# Fitting a minibinder to an acidic, partly hydrophobic surface of PhnA

This site on the PhnA protein from Myxococcia poses a mixed chemical problem. Its helices present a tryptophan and two methionines among glutamates and other polar residues, and the chain ends in a strongly acidic tail. A binder has to cover nonpolar surface while satisfying nearby groups that would otherwise interact with water.

Target sequence: MAKGKDKHNAYQNALQLLGKDLARRAKSKCELSGTPGTLRIFDLEGFGTEPSLDHTLMVCPEVAAHLEHKGLKGAALHYLETAVWSELPVIRRAAVRILEAVDEPWAREAIDNAKMMDANTAEDDEVY

Starting 80-residue minibinder: SRRRRLTPAERAERRREIAKNYLKTVLRILKYETGDESLGELIEEADGMTEAQASALQEEYASRERQAHLERILRKVDRQ

The predicted pose of the binder on its target:
Amino acid sequence: MAKGKDKHNAYQNALQLLGKDLARRAKSKCELSGTPGTLRIFDLEGFGTEPSLDHTLMVCPEVAAHLEHKGLKGAALHYLETAVWSELPVIRRAAVRILEAVDEPWAREAIDNAKMMDANTAEDDEVY
Amino acid sequence: SRRRRLTPAERAERRREIAKNYLKTVLRILKYETGDESLGELIEEADGMTEAQASALQEEYASRERQAHLERILRKVDRQ
Repeated sequence: MAKGKDKHNAYQNALQLLGKDLARRAKSKCELSGTPGTLRIFDLEGFGTEPSLDHTLMVCPEVAAHLEHKGLKGAALHYLETAVWSELPVIRRAAVRILEAVDEPWAREAIDNAKMMDANTAEDDEVY
Repeated sequence: SRRRRLTPAERAERRREIAKNYLKTVLRILKYETGDESLGELIEEADGMTEAQASALQEEYASRERQAHLERILRKVDRQ
């Protein structure tokens, strides 16, 4: 039906409208690995949720594959240990998505560190 | 709905714990990337640091770690 096609087009348009803000935030580097080069928009929520800076990020092709749980080779994944300390919740969330597919002690520790950073970020919303 | 607010003391302790654990992470990675075994002693000392001590060292060593990481990336690209 035309309404389904219209919703998909609106999603793609909204995603493209984020491109300048995402590029400015990313500063020409993968937001997870810091790798310079070709970047694309990755949407952690996907179709069905309005695109926003809170769940989209710019990533290199290798990291995009990691986010789809492909190519998970140990040495290529250690950027995740640093990514969980990002001040941006979206970057920590993306790192955890990859880490959950890595069954190693260092990955479990990194997830715990992300949880600690998440709790710190939520501090402003807590009621004393 | 249930919400809680940390006291100032609890927030300070969380900041200290974050600063300490972040410093230890950076030092561990840098030790691995550079082979500098002296960083092991500093990792052990981190548990006793104040937030200010840990944060200052984290900033210094994070810069070194980012530089070491970039150099590793650039070597990989050059070999391709």

All structures and changes in binding described here come from a computational model's assessment of predicted interfaces, not from measurement. Each candidate is made from, and compared with, the incumbent, meaning the best design so far. Residues belong to the binder unless identified as the target's.

## Candidate 1

The combination p.Asn21Gly/p.Lys24Arg/p.Lys76Arg/p.Val77Ala is predicted to improve binding. In helix 1, Asn21 rests against target Trp85, whereas glycine only grazes it. In helix 4, Arg76 makes a salt bridge to target Glu62 where lysine has no lasting partner. Positions 24 and 77 lack steady contacts before and after.

The new charge pair or the extra room beside the tryptophan may help, but their effects cannot be separated. All four substitutions carry forward.

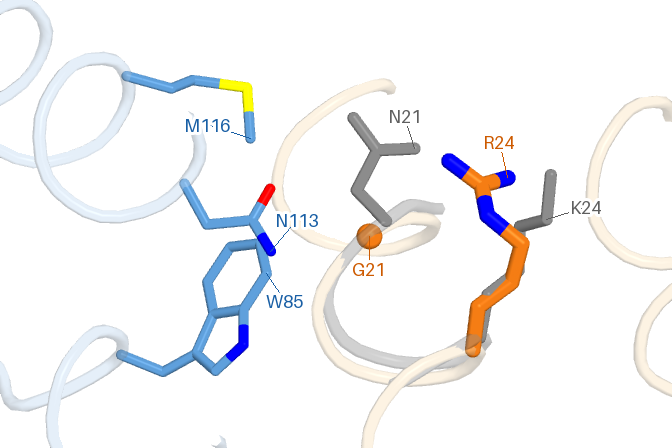
Substitutions p.Asn21Gly/p.Lys24Arg are shown with old side chains in gray, new ones in orange, and target Trp85, Asn113 and Met116 in blue. Dashes in these pictures mark polar contacts in a single prediction; a bond that most other predictions lack is treated as absent in the text.

## Candidate 2

With p.Ile18Leu/p.Gly21Met/p.Arg28Ile/p.His69Tyr, the design comes out far behind in the prediction. It has no reliable docking arrangement, so only the old contacts offer clues. Ile18 lies against target Trp85, Met116, Met117 and Asn120, and Arg28 pairs with target Glu81 and Glu109. Removing that positive charge, or crowding the tryptophan with Met21, could plausibly disrupt the fit.

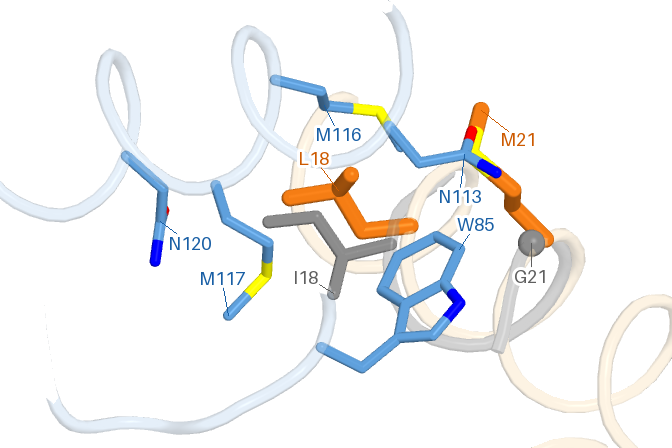
Substitutions p.Ile18Leu/p.Gly21Met are overlaid on the incumbent's pose, near target Trp85, Met116, Met117 and Asn120.

## Candidate 3

The single substitution p.Glu17Gln is predicted to stabilize the complex greatly. Both versions of this helix 1 residue merely brush target Met116, but the binder shifts. Arg24 gains a salt bridge to target Glu109, and His69 settles against target Trp85 and hydrogen-bonds to its backbone. In exchange, Leu6, Ile18 and Arg76 give up contacts with target Glu123, Met117 and Glu62, respectively.

Glutamine is close to glutamate in size but neutral, so reduced repulsion from the acidic target may permit the new seating. This candidate becomes the incumbent.

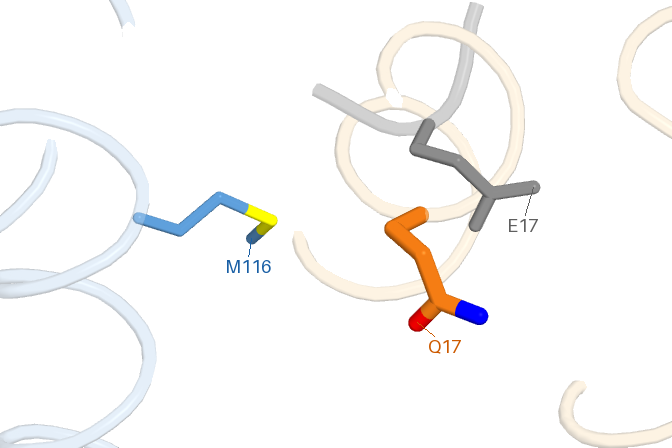
Substitution p.Glu17Gln appears beside target Met116.

## Candidate 4

The set p.Arg24Tyr/p.Ile73Asn/p.Arg76Tyr/p.Gln80Lys is computed to be highly unfavorable. In the incumbent, Arg24 pairs with target Glu109, Ile73 meets target Met117 and Asn120, Arg76 leans on target Thr121, and Gln80 hydrogen-bonds to the backbone of target Asn120. None of the replacements holds a contact, and the shifted binder also loses His69's hold on target Trp85. Any of these losses could contribute.

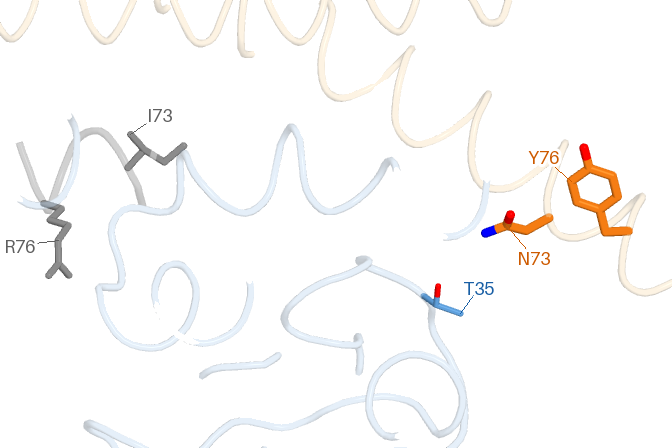
Substitutions p.Ile73Asn/p.Arg76Tyr are drawn with target Thr35, the old binder superimposed on the new pose.

## Candidate 5

Introducing p.Arg3Asn leaves predicted binding about the same. Arg3, in the N-terminal loop, skims the end of the target, including Asp124, Asp125 and Glu126, while asparagine makes no persistent contact. Despite the complementary charges, such a loose association seems to contribute little. The incumbent stays.

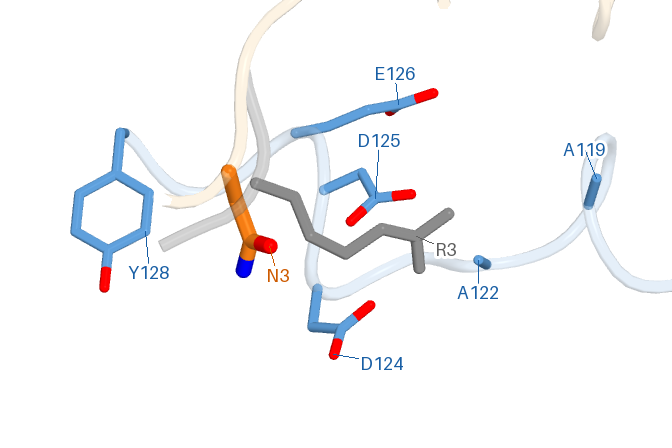
Substitution p.Arg3Asn is shown with target residues including Asp124, Asp125 and Glu126.

## Candidate 6

On its own, p.Ile73Thr is predicted to impair binding severely. Ile73 in helix 4 sits against target Met117, and its backbone hydrogen-bonds to target Asn120. Threonine keeps neither interaction, and as the binder moves, His69 leaves target Trp85 and Glu87.

Threonine is branched like isoleucine but smaller and polar. The likely lesson is that a hydrophobic contact with the methionine helps position this whole stretch of helix.

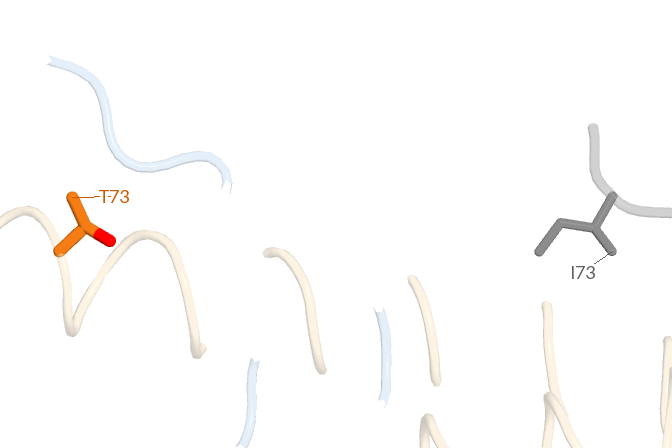
Substitution p.Ile73Thr is shown with the old binder laid onto the new pose and no target residue near enough to draw.

## Candidate 7

The candidate p.Arg4Lys/p.Ile18Asn/p.Thr25Pro underperforms in silico by a wide margin, and its placement is uncertain. Arg4 only grazes target Val127, but Ile18 contacts target Met116 and Asn120, and Thr25 fits against target Glu81 and Trp85, hydrogen-bonding to the latter. Proline lacks both that hydroxyl and the backbone NH that sustains a helix, while asparagine makes a nonpolar contact site polar. Either could undermine helix 1's fit.

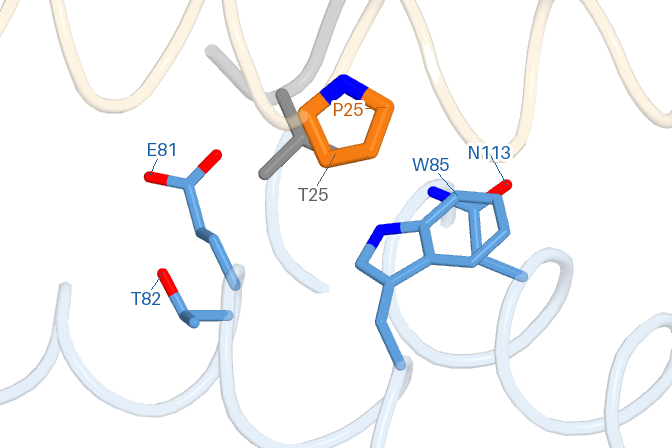
Substitution p.Thr25Pro is placed on the incumbent's pose, with target Glu81, Thr82, Trp85 and Asn113.

## Candidate 8

For p.Arg2Tyr, the prediction is essentially a tie. Arg2's faint contact with target Glu126 disappears, and elsewhere Arg76 comes to rest on target Asn120. This loop arginine also looks dispensable, but the substitution is not retained.

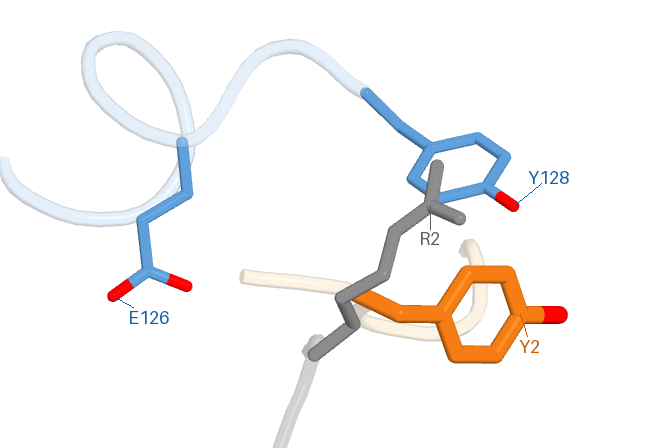
Substitution p.Arg2Tyr appears with target Glu126 and Tyr128.

## Candidate 9

Together, p.Leu6Ile/p.Arg14His/p.Tyr32Ser/p.Ile73Val are predicted to destabilize the complex greatly. The binder docks differently. Position 14 loosens against target Asn120, Ser32 loses the tyrosine's contact with target His78, and position 73 trades target Met117 and Asn120 for a glancing touch on target Thr35. Ile6 adds only a brush with target Glu123. Shortening several contacting side chains at once probably leaves too little to hold the earlier arrangement.

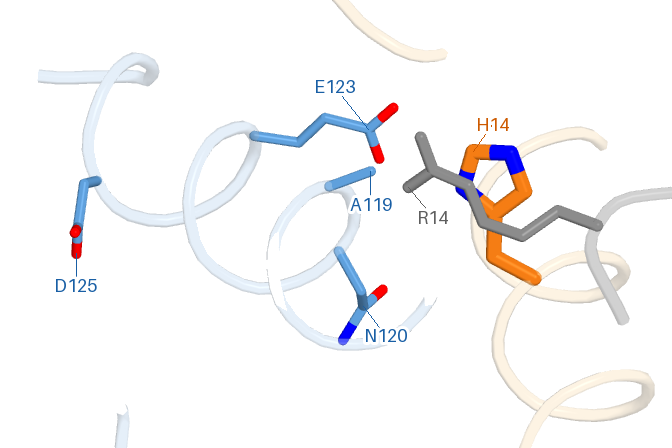
Substitution p.Arg14His is drawn with target Ala119, Asn120, Glu123 and Asp125.

## Candidate 10

The trio p.Gln17Glu/p.Arg66Gln/p.Arg76Lys falls far behind in the prediction. Position 17 still grazes target Met116, position 66 loses a light touch on target Thr82, and position 76 moves from target Thr121 to a salt bridge with target Glu62.

The binder shifts, breaking Arg24's bridge to target Glu109 and His69's hydrogen bond to target Trp85. Both first appear with Gln17, which supports the inference that a negative charge here is costly, although the other substitutions may contribute.

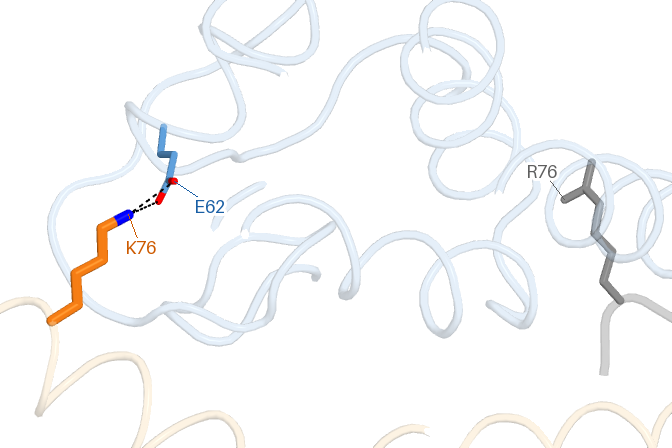
Substitution p.Arg76Lys is shown beside target Glu62, the old binder overlaid on the new pose.

## Candidate 11

The combination p.Arg3Asn/p.Arg5Tyr/p.Leu6His/p.Thr25Ser is computed to be roughly neutral. The loop gives up light arginine contacts with the target's tail, while His6 gains a hydrogen bond to target Glu123. Ser25 no longer packs against target Trp85 but still hydrogen-bonds to it, and adds a bond to target Glu81.

The hydroxyl may thus matter more than threonine's methyl group, though gains such as a bridge from Arg76 to target Glu87 could mask a cost. The incumbent is unchanged.

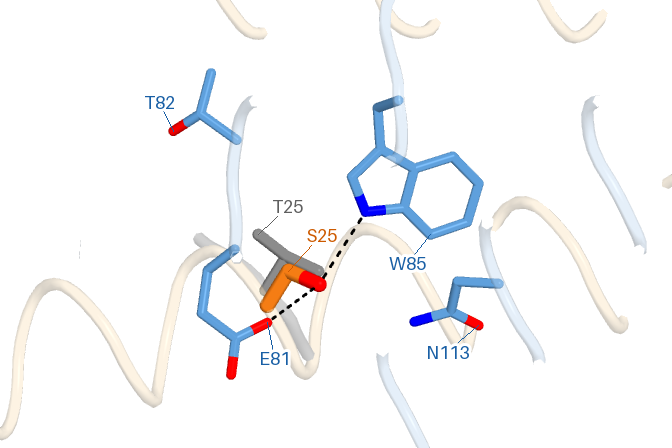
Substitution p.Thr25Ser appears among target Glu81, Thr82, Trp85 and Asn113.

## Candidate 12

Applying p.Arg3Tyr/p.Thr25Lys/p.Ile73Val/p.Arg76Lys is predicted to impair binding sharply. No dependable pose emerges from which to read new contacts. A long, charged lysine may not fit where Thr25 meets target Trp85, even with target Glu81 nearby. Valine also shortens the side chain facing target Met117, so the cause remains ambiguous.

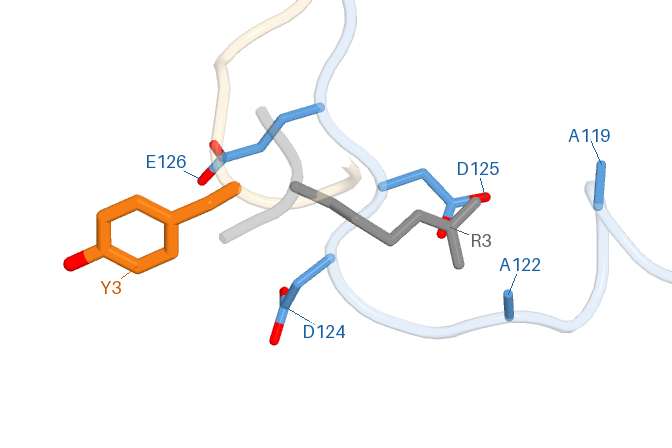
Substitution p.Arg3Tyr is mapped onto the incumbent's pose, near target Ala122, Asp124, Asp125 and Glu126.

## Candidate 13

With p.Arg3Trp/p.Arg4Ser/p.Arg14Gln, the candidate draws level in silico and is not adopted. Positions 3 and 4 lose their fleeting contacts with the target's tail. Gln14 only skims target Ala119 and Asn120, where arginine rests on the latter. Removing three positive charges has little net effect, suggesting that the location of a charge matters more than the total.

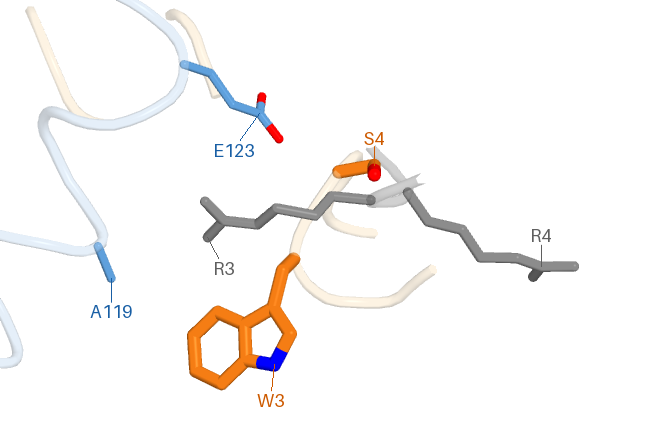
Substitutions p.Arg3Trp/p.Arg4Ser are drawn with target Ala119 and Glu123, the old binder aligned to the new pose.

## Candidate 14

The set p.Arg3Asn/p.Ile29Ser/p.Ala77Gln is computed to be strongly unfavorable. Position 29 exchanges packing against target Glu81 for a hydrogen bond to target His78. Position 77 goes from grazing target Asn120 to grazing target Thr35, and the shift separates His69 from target Trp85 and Glu87. Asn3 again has no steady partner and is neutral when tested alone, so suspicion falls on the other two substitutions.

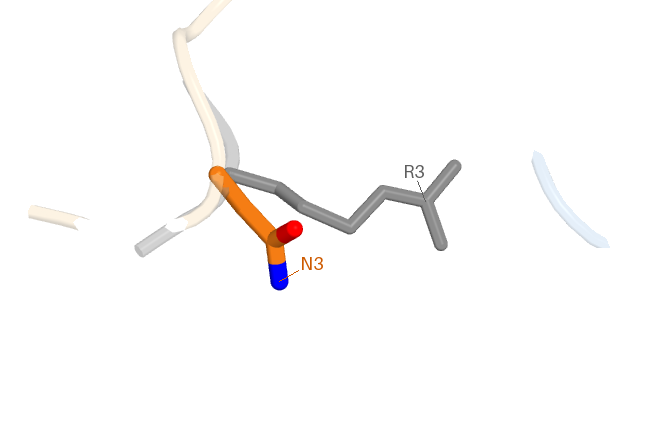
Substitution p.Arg3Asn is shown with the old binder on the new pose and no target residue within drawing range.

## Candidate 15

By itself, p.Ala77Ser is predicted to destabilize the complex severely. Ala77 in helix 4 lightly touches target Asn120, while serine has no lasting contact. The binder shifts and His69 again leaves target Trp85 and Glu87. New salt bridges from Arg11 and Arg14 to target Glu123 do not compensate.

The small local contact hardly explains so large an effect. Serine's polarity or lower helix propensity may unsettle the end of the helix.

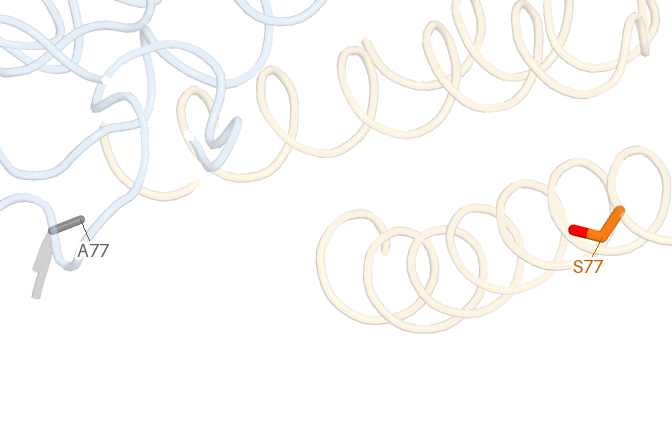
Substitution p.Ala77Ser appears with the old binder superimposed on the new pose, without any target residue close enough to show.

## Candidate 16

The substitution p.His69Ile underperforms in silico. Histidine hydrogen-bonds to the backbone of target Trp85 and lies against target Trp85 and Glu87. Isoleucine, whose side chain cannot hydrogen-bond, keeps none of this. In the shifted pose, Arg72 loses its bridge to target Glu87 and Ile73 leaves target Met117 and Asn120. Taken with candidate 6, this suggests that positions 69 and 73 support each other.

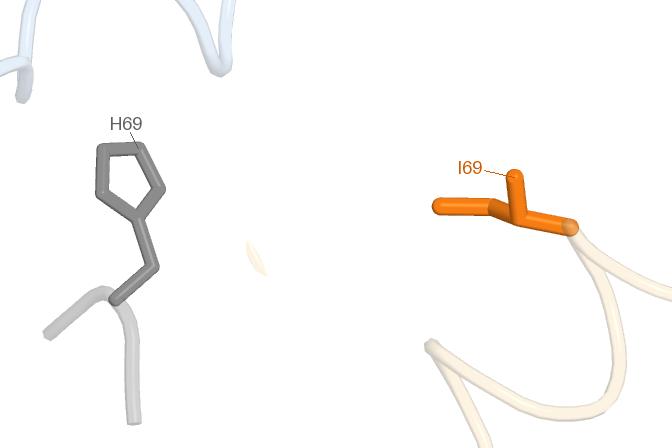
Substitution p.His69Ile is drawn with the old binder overlaid on the new pose and no target residue near enough to include.

## Candidate 17

The trio p.Arg14Phe/p.Ile29Val/p.Gly40Asp comes out ahead in the prediction. Phe14 keeps the contact with target Asn120 and adds target Met116. Position 29 gives up target Glu81 for a light touch on target Thr82, while position 40 in helix 2 stays out of contact. Arg76 also gains packing against target Asn120.

Aromatic rings pair well with methionine, making Phe14 a plausible contributor, though it is never tested alone. All three substitutions enter the incumbent.

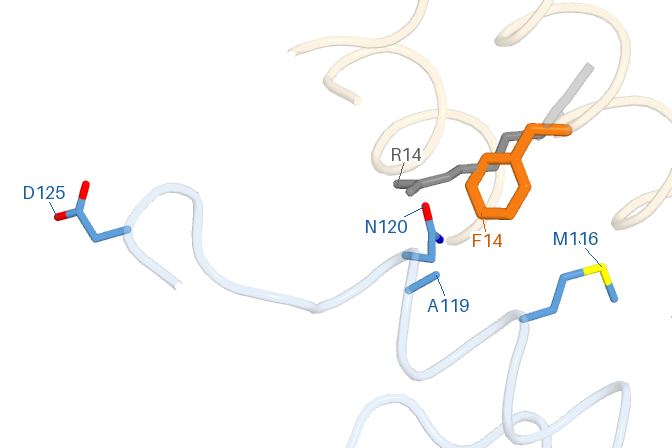
Substitution p.Arg14Phe is shown with target Met116, Ala119, Asn120 and Asp125.

## Candidate 18

Introducing p.His69Gln is predicted to impair binding. Glutamine preserves the hydrogen bond to the backbone of target Trp85 but loses the packing against target Trp85 and Glu87. Since neither isoleucine nor glutamine matches histidine, the position appears to favor a flat ring and a hydrogen-bonding group together. His69 stays.

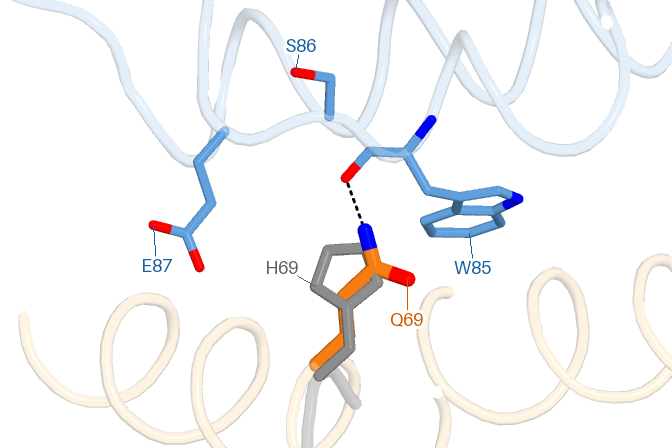
Substitution p.His69Gln appears beside target Trp85, Ser86 and Glu87.

## Candidate 19

The substitution p.Ser1Leu makes no appreciable difference to computed binding. Serine grazes target Tyr128, whereas leucine rests on target Val127, and Thr25 picks up target Thr82. A contact between two probably mobile chain ends may be worth little, and leucine is not carried forward.

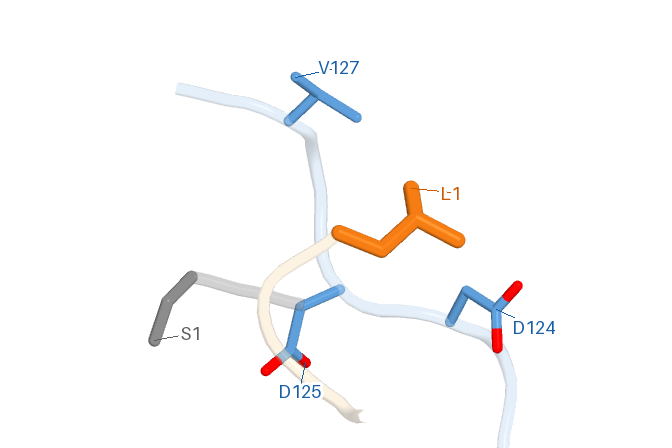
Substitution p.Ser1Leu is drawn with target Asp124, Asp125 and Val127, the old binder laid onto the new pose.

## What the target asks of a binder

Candidate 17 is the best design overall, with a confidently modelled interface and predicted binding far better than the start. It carries p.Arg14Phe/p.Glu17Gln/p.Asn21Gly/p.Lys24Arg/p.Ile29Val/p.Gly40Asp/p.Lys76Arg/p.Val77Ala.

Final sequence: SRRRRLTPAERAEFRRQIAKGYLRTVLRVLKYETGDESLDELIEEADGMTEAQASALQEEYASRERQAHLERILRRADRQ

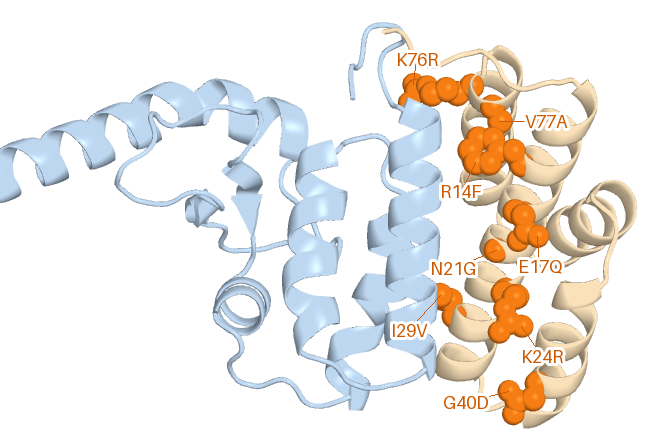
The final complex shows the target in pale blue and the binder in pale orange, with side chains that differ from the start as orange spheres.

The predictions favor a binder that engages target Trp85 with two helices. From helix 1, aromatic Tyr22 rests on the tryptophan and Thr25 offers it a hydroxyl on a small side chain. Positive Arg24 and Arg28 pair with target Glu109, Arg28 also reaching target Glu81. Aromatic residues flank this group: Phe14 on target Met116 and Asn120, and Tyr32 on target His78 and Glu81. Neutral glutamine is strongly preferred to glutamate at position 17.

On helix 4, single substitutions support histidine at 69 for packing and hydrogen bonding to target Trp85, hydrophobic isoleucine at 73 against target Met117, and alanine at 77 beside target Asn120. Arg72 bridges to target Glu87, while Arg76 and the terminal Gln80 add contacts around target Asn120.

The predictions disfavor a negative charge at 17, polar replacements at 73 or 77, and loss of the ring at 69. Less directly, they warn against proline or lysine at 25. Changes to the N-terminal loop offer little, and salt bridges to the target's acidic tail do not make up for unseating helix 4.